# Reshaping a minibinder against a bacterial DUF2769 protein

The target was a bacterial DUF2769 domain-containing protein, or possibly one domain of it: MPKVAFSKENIGKCLCGECPVQVQSTCAKEKYAEAQKVQGMPTPEQVPGLYCSSGKATCQDLRWVEHCLCPGCLVWAENSLKTNHYCSRGSADQSE

The starting design was a 63-residue minibinder: NPPFNKDEELARLREIRRRFKEKGKLSKRIEELLKINEKKVEKGEMDPDEFEMIMQFLESQVQ

Here is the predicted structure of the unmutated complex.
């Protein structure tokens, strides 16, 4: 069982869309735009977020040196996560 | 030793909650975040490094 469920609820709570690591990424902006067109539940590959559940981001233009917002994320808090930068390190299952 | 750390952490969370309220920034998300983390501190489950990361986030938002 994954530590963080890949669910519609958690996608909605995720702060990665606002995160300085990702907010300037053209790749992530494009994925976000395409995800708006998906009917039903998007796949992990279609969602530019919730990396604590799905694993490393596939976008190559994230700004790893920027501040990670995970400590302020409800998904992080509710699931007792302990690290950050899952977008570059992998999911909580892989890094915790 | 452990009671001082716990008491200090709870006091810092209460103070920053007060500051969010004063500034009109105590949103539902911030309130829920505070509640979850207060419970972790009360249970003795809060790592000092985790606590400082949480406080840094909250300080950035209350300004």
């Amino acid at each position: 069982m994954p530590k963080v469920a890949f669910s519609k609820e958690n996608i909605g709570k995720c702060l990665c869309g606002e995160c300085p690591v990702q907010v300037q990424s053209t790749c992530a902006k494009e994925k976000y735009a395409e995800a708006q067109k998906v009917q039903g539940m998007p796949t992990p590959e279609q969602v530019p977020g919730l990396y604590c559940s799905s694993g490393k981001a596939t976008c190559q233009d994230l700004r790893w040196v920027e501040h990670c917002l995970c400590p302020g994320c409800l998904v992080w808090a509710e699931n007792s996560l302990k690290t950050n930068h899952y977008c570059s390190r992998g999911s909580a299952d892989q890094s915790e | 030793n452990p009671p001082f750390n716990k008491d200090e952490e709870l006091a810092r969370l209460r103070e920053i909650r007060r500051r969010f309220k004063e500034k009109g920034k105590l949103s539902k998300r911030i309130e829920e975040l505070l509640k979850i983390n207060e419970k972790k501190v009360e249970k003795g489950e809060m790592d000092p490094d985790e606590f400082e990361m949480i406080m840094q986030f909250l300080e950035s938002q209350v300004q």

All structures and binding outcomes described here were computed, not measured.

The binder met the target with its second and third helices. On helix 2, R29 lay against target L15 and L74, L33 against target G72 and L74, and I36 against target A77, whose backbone accepted a hydrogen bond from binder K40. Binder E32 also touched target L74, close to the similarly charged target E78.

On helix 3, E50, M53 and I54 gathered around target W76. Binder E50 also formed a salt bridge with target K82, M53 reached target P71, and F57 rested on target loop residues L69 and G72.

Each trial altered the template, meaning the best design so far, and was compared with it.

## Trial 1: R29T, E50W and M53Y

Combining R29T, E50W and M53Y gave a large predicted loss. The variant could not be placed reliably, leaving its contacts unknown. Threonine may have been too short to reach target L15 and L74, and tryptophan could not keep the salt bridge to target K82.

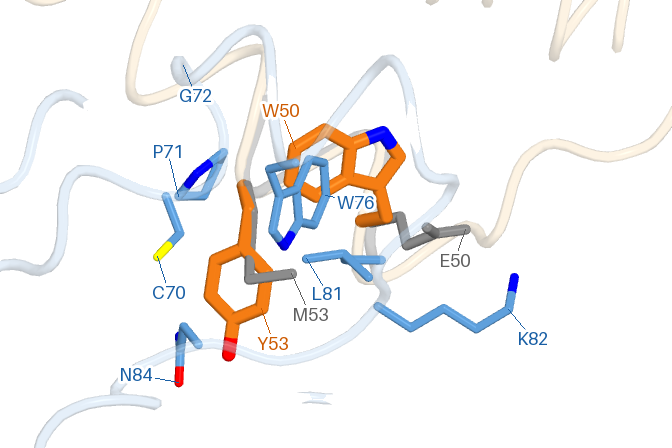
M53Y and E50W, overlaid on the earlier pose near target P71, W76 and K82, with old side chains gray, new ones orange and target residues blue. Here and below, any dashes link polar atoms that lie close in one sampled model; a bond that most other predictions lack is treated as absent in the text.

## Trial 2: R29K and L33F

R29K with L33F also brought a large predicted loss, with no dependable binding position. Both changes preserved chemical class but altered shape. A rigid phenyl ring may have fitted poorly where leucine had met target G72 and L74, though the lysine could also have contributed.

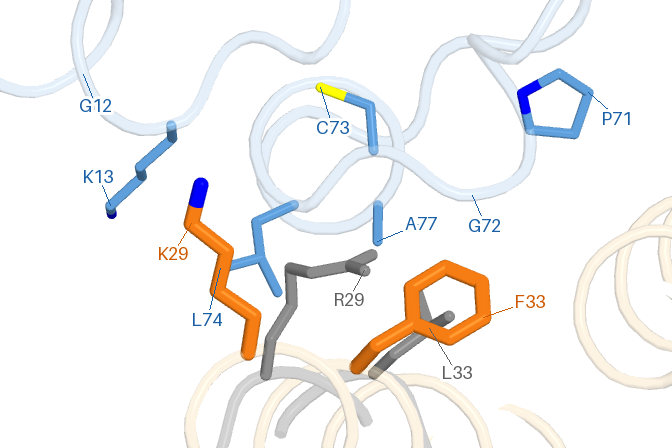
L33F and R29K near target K13, G72 and L74.

## Trial 3: E32L and F57L

A predicted loss followed E32L and F57L. The first removed a negative charge near target E78, and the second removed the ring covering target L69 and G72. The placement was too uncertain to show why relieving a likely repulsion was not enough.

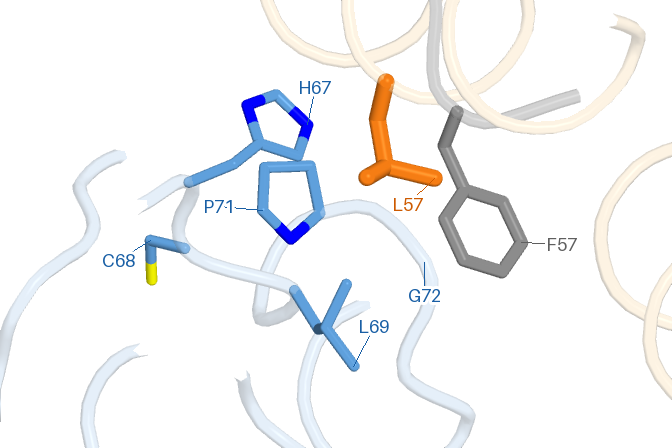
F57L beside target L69, P71 and G72.

## Trial 4: I36L, K40P and I54L

The changes I36L, K40P and I54L produced a large predicted loss and no trustworthy pose. Proline was a plausible cause, since it tends to disrupt helices and could not replace lysine's hydrogen bond to target A77. The leucines also changed the branching of side chains that had touched target A77 and W76.

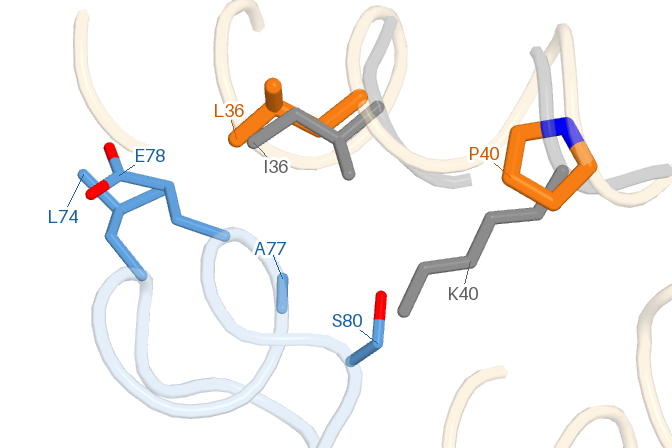
I36L and K40P, overlaid on the earlier pose near target A77 and E78.

## Trial 5: L33E, I36Y and E50W

For L33E, I36Y and E50W, the predicted loss was large. The new contacts could not be established, but L33E put a charge where a hydrophobic side chain had met target L74. The two aromatics added bulk, and E50W again removed the partner of target K82.

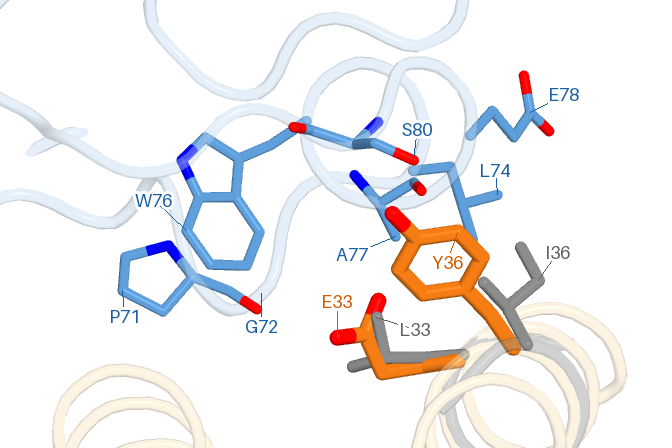
L33E and I36Y, overlaid on the earlier pose near target G72, L74 and A77.

## Trial 6: I36W, E50W and I54M

I36W, E50W and I54M together led to a large predicted loss. No convincing arrangement emerged, so crowding around target W76 and A77 by the two tryptophans was only a possibility. The starting design remained the template.

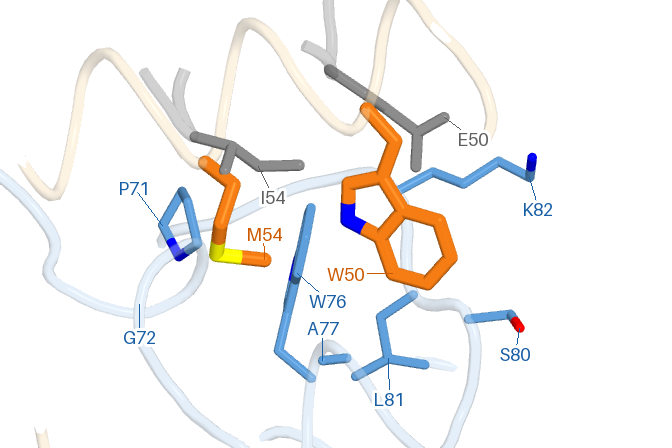
E50W and I54M near target P71, W76 and K82.

## Trial 7: D49E and F57S

D49E with F57S gave a predicted gain. Binder position 49 made no lasting target contact before or after. Where phenylalanine had simply rested on target L69 and G72, serine hydrogen-bonded to the backbone of both and touched target L69 and P71.

A small hydroxyl-bearing side chain may have let helix 3 settle against this loop. Binder I54 now reached target P71, Q61 met target L69, and the Q56 backbone bonded to target H67, although K40 lost its bond to target A77. Both changes entered the template.

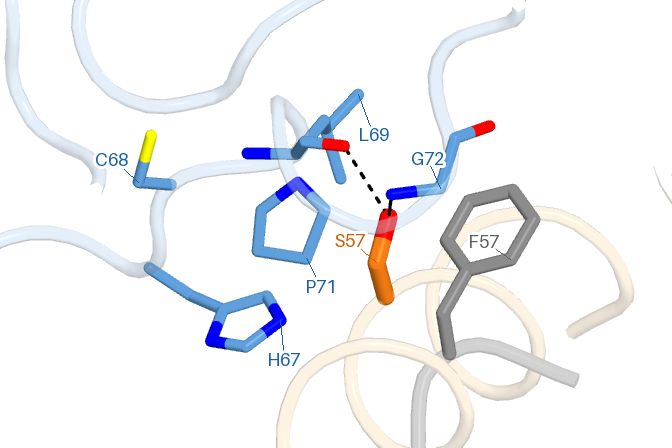
F57S beside target L69, P71 and G72.

## Trial 8: D47T and I54V

A further predicted gain came from D47T and I54V, and both were kept. Binder loop position 47 had no consistent target contact in either form, while the smaller valine retained isoleucine's contacts with target P71 and W76.

Binder K40 recovered its bond to target A77. However, R29 lost a salt bridge to target E18, E50 left target W76, and Q61 left target L69. These mixed shifts did not clearly explain the gain.

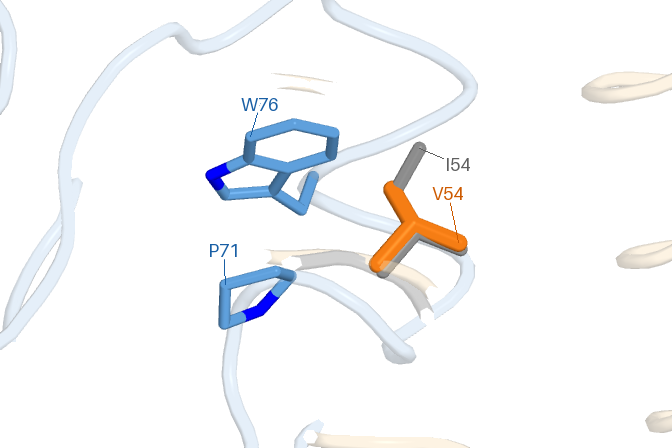
I54V next to target P71 and W76.

## Trial 9: E32K, M53L and Q56D

E32K, M53L and Q56D yielded a predicted gain. Binder K32 still touched target L74, but replaced the like-charge pairing with target E78 with a salt bridge. That attraction plausibly outweighed its new proximity to the positive target K13.

Binder L53 kept the template methionine's contacts with target P71 and T83, but not N84. Binder D56 bonded through its backbone to target H67, a contact Q56 had not held steadily. All three changes were carried forward, their separate contributions unknown.

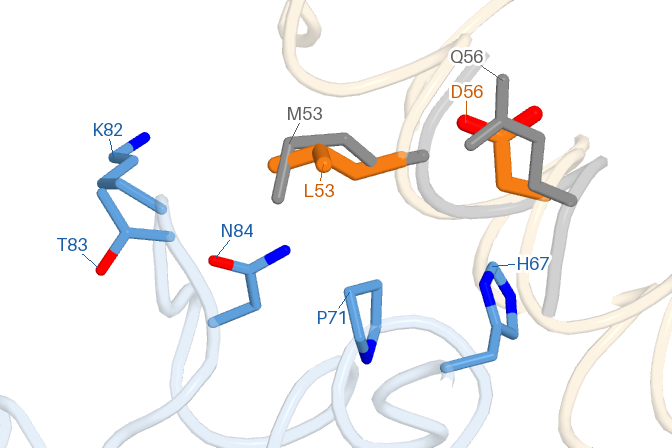
M53L and Q56D near target H67, P71, T83 and N84.

## Trial 10: N37Y and S57F

Pairing N37Y with the reversion S57F caused a large predicted loss. Binder N37 had made no steady contact, whereas tyrosine bonded to the backbone of target P71 and lay against target W76 and A77. Meanwhile, F57 gave up serine's backbone bonds, L53 left target P71, and R29 shifted from target L74 to L15. The added bulk may have displaced more useful contacts.

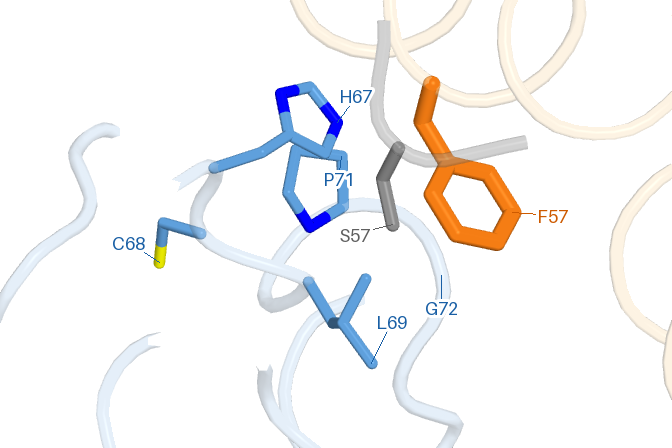
S57F beside target L69, P71 and G72.

## Trial 11: S57F and S60R

With S57F and S60R, predicted binding was essentially unchanged, and the template was retained. Binder F57 again lacked the bonds to target L69 and G72, and V54 lost touch with target P71. However, R60 lay against target H67 and hydrogen-bonded to it, where S60 had only grazed it, perhaps offsetting those losses.

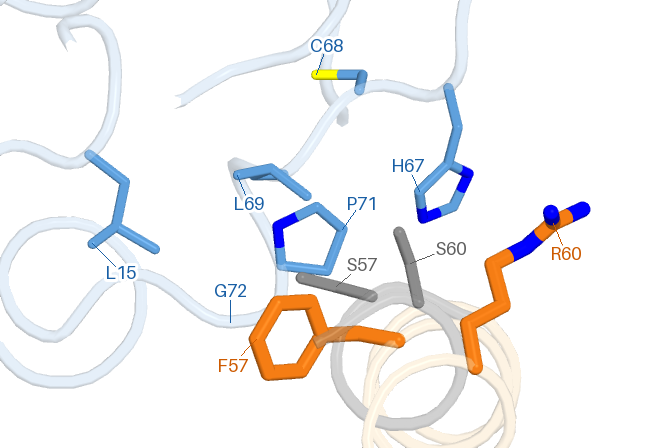
S57F and S60R near target H67, L69 and G72.

## Trial 12: N37Y and S60R

A large predicted loss resulted from N37Y with S60R. Binder Y37 again engaged target P71, W76 and A77, while R60 touched target H67 and L69 without a hydrogen bond. Binder K40 switched from target A77 to S80, and L53 lost target T83, suggesting that the tyrosine disturbed the fit even with S57 present.

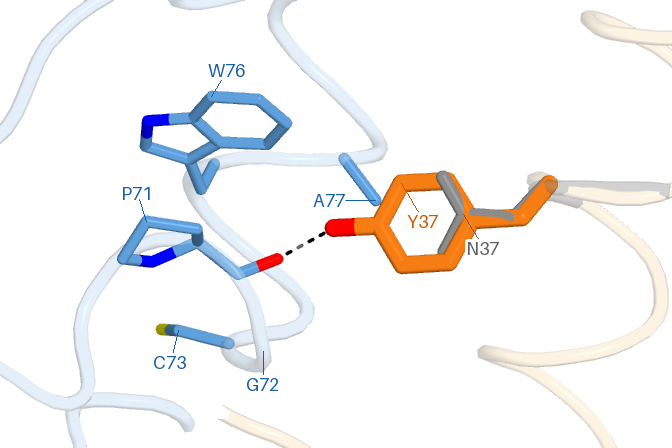
N37Y near target P71, W76 and A77.

## Trial 13: N37Y, S57F and S60R

Together, N37Y, S57F and S60R gave a predicted loss. This variant differed from the neutral one in trial 11 only by N37Y, implicating the tyrosine despite its added contacts. The loss was milder than in trials 10 and 12, perhaps because binder R60 hydrogen-bonded to target H67, which it did only alongside F57.

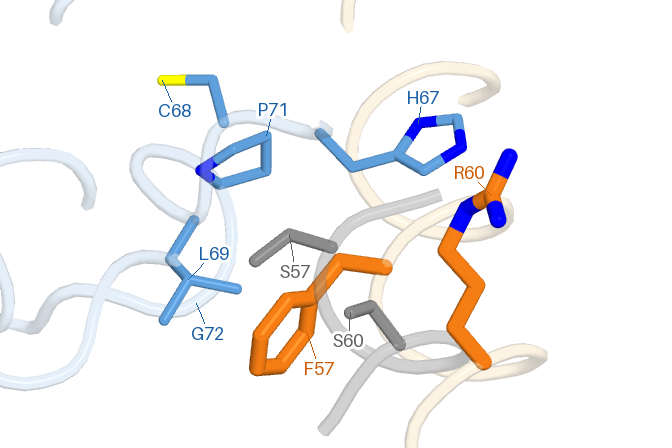
S57F and S60R beside target H67, L69, P71 and G72.

## Trial 14: K40Q and E50A

K40Q and E50A brought a large predicted loss. Glutamine preserved lysine's bond to the backbone of target A77, but alanine lost the salt bridge and scarcely reached target K82. The missing charge pair was the likelier cause, though neither change was tested alone.

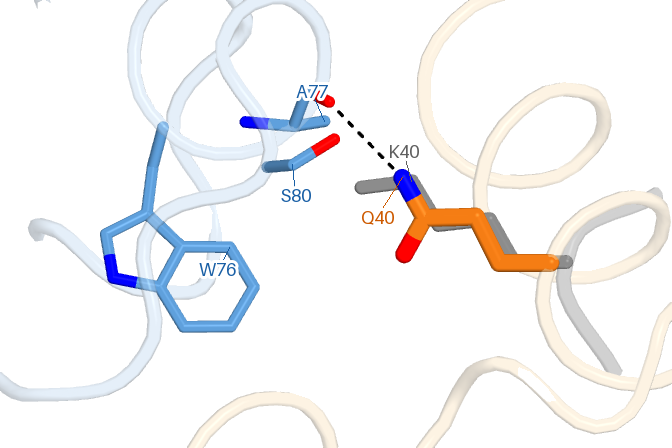
K40Q near target W76, A77 and S80.

## Trial 15: N37Y and E50A

The predicted loss was also large for N37Y with E50A. Tyrosine made its earlier contacts, while alanine only brushed target W76 and offered target K82 no charge partner. Binder V54 lost target P71, and Q61 lost a backbone bond to target G72, hinting that helix 3 had shifted.

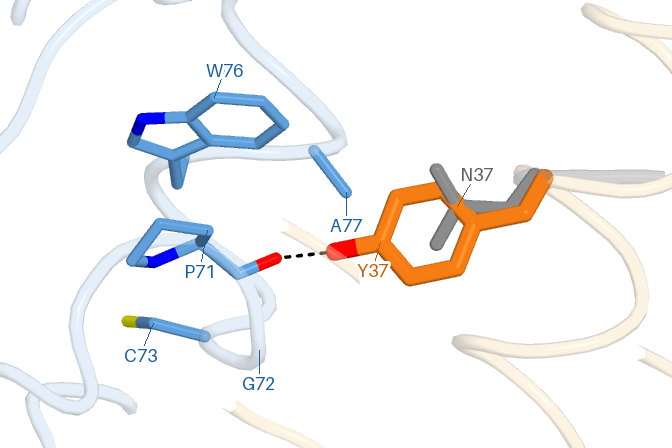
N37Y beside target P71, C73, W76 and A77.

## Trial 16: K40Q and S57F

K40Q combined with S57F produced a large predicted loss. Binder Q40 kept the bond to target A77, but positions 57 and 61 lost their bonds to the target loop's backbone, and L33 left target L74. Unlike in trial 11, no R60 was there to compensate, and removing lysine's charge may also have mattered.

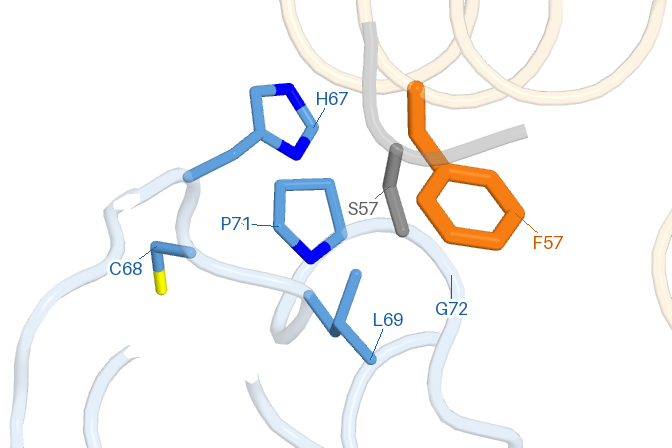
S57F near target L69 and G72.

## The final design

The best design came from trial 9: NPPFNKDEELARLREIRRRFKEKGKLSKRIEKLLKINEKKVEKGEMTPEEFELVMDSLESQVQ

It carried E32K, D47T, D49E, M53L, I54V, Q56D and F57S, and showed a large predicted gain over the start, with a confidently modelled interface.

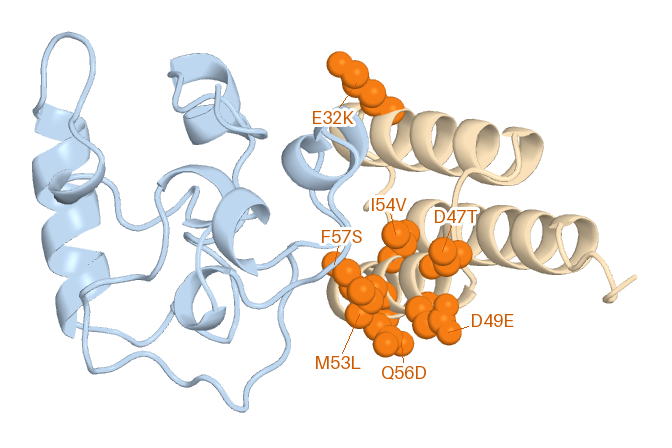
The final complex, with the target pale blue, the binder pale orange and side chains that differ from the start as orange spheres.

## What this target wants from a binder

On helix 2, the predictions favored aliphatic L33 and I36 against target G72, L74 and A77, flanked by long, positive side chains. Binder R29 covered target L74, K32 paired with target E78, and K40 bonded to the backbone of target A77.

On helix 3, they favored an acid at 50 for target K82, modest hydrophobic residues at 53 and 54 for target P71, W76 and T83, and a small hydrogen-bonding residue at 57 for the backbone of target L69 and G72. Binder Q61 and the D56 backbone added bonds to the same loop. Restoring F57 was tolerated only alongside R60.

The predictions argued against tyrosine at binder position 37 and against giving up E50. Aromatics at 33 or 36, an acid at 33, and proline or glutamine at 40 appeared only in losing combinations, so their individual costs remained uncertain.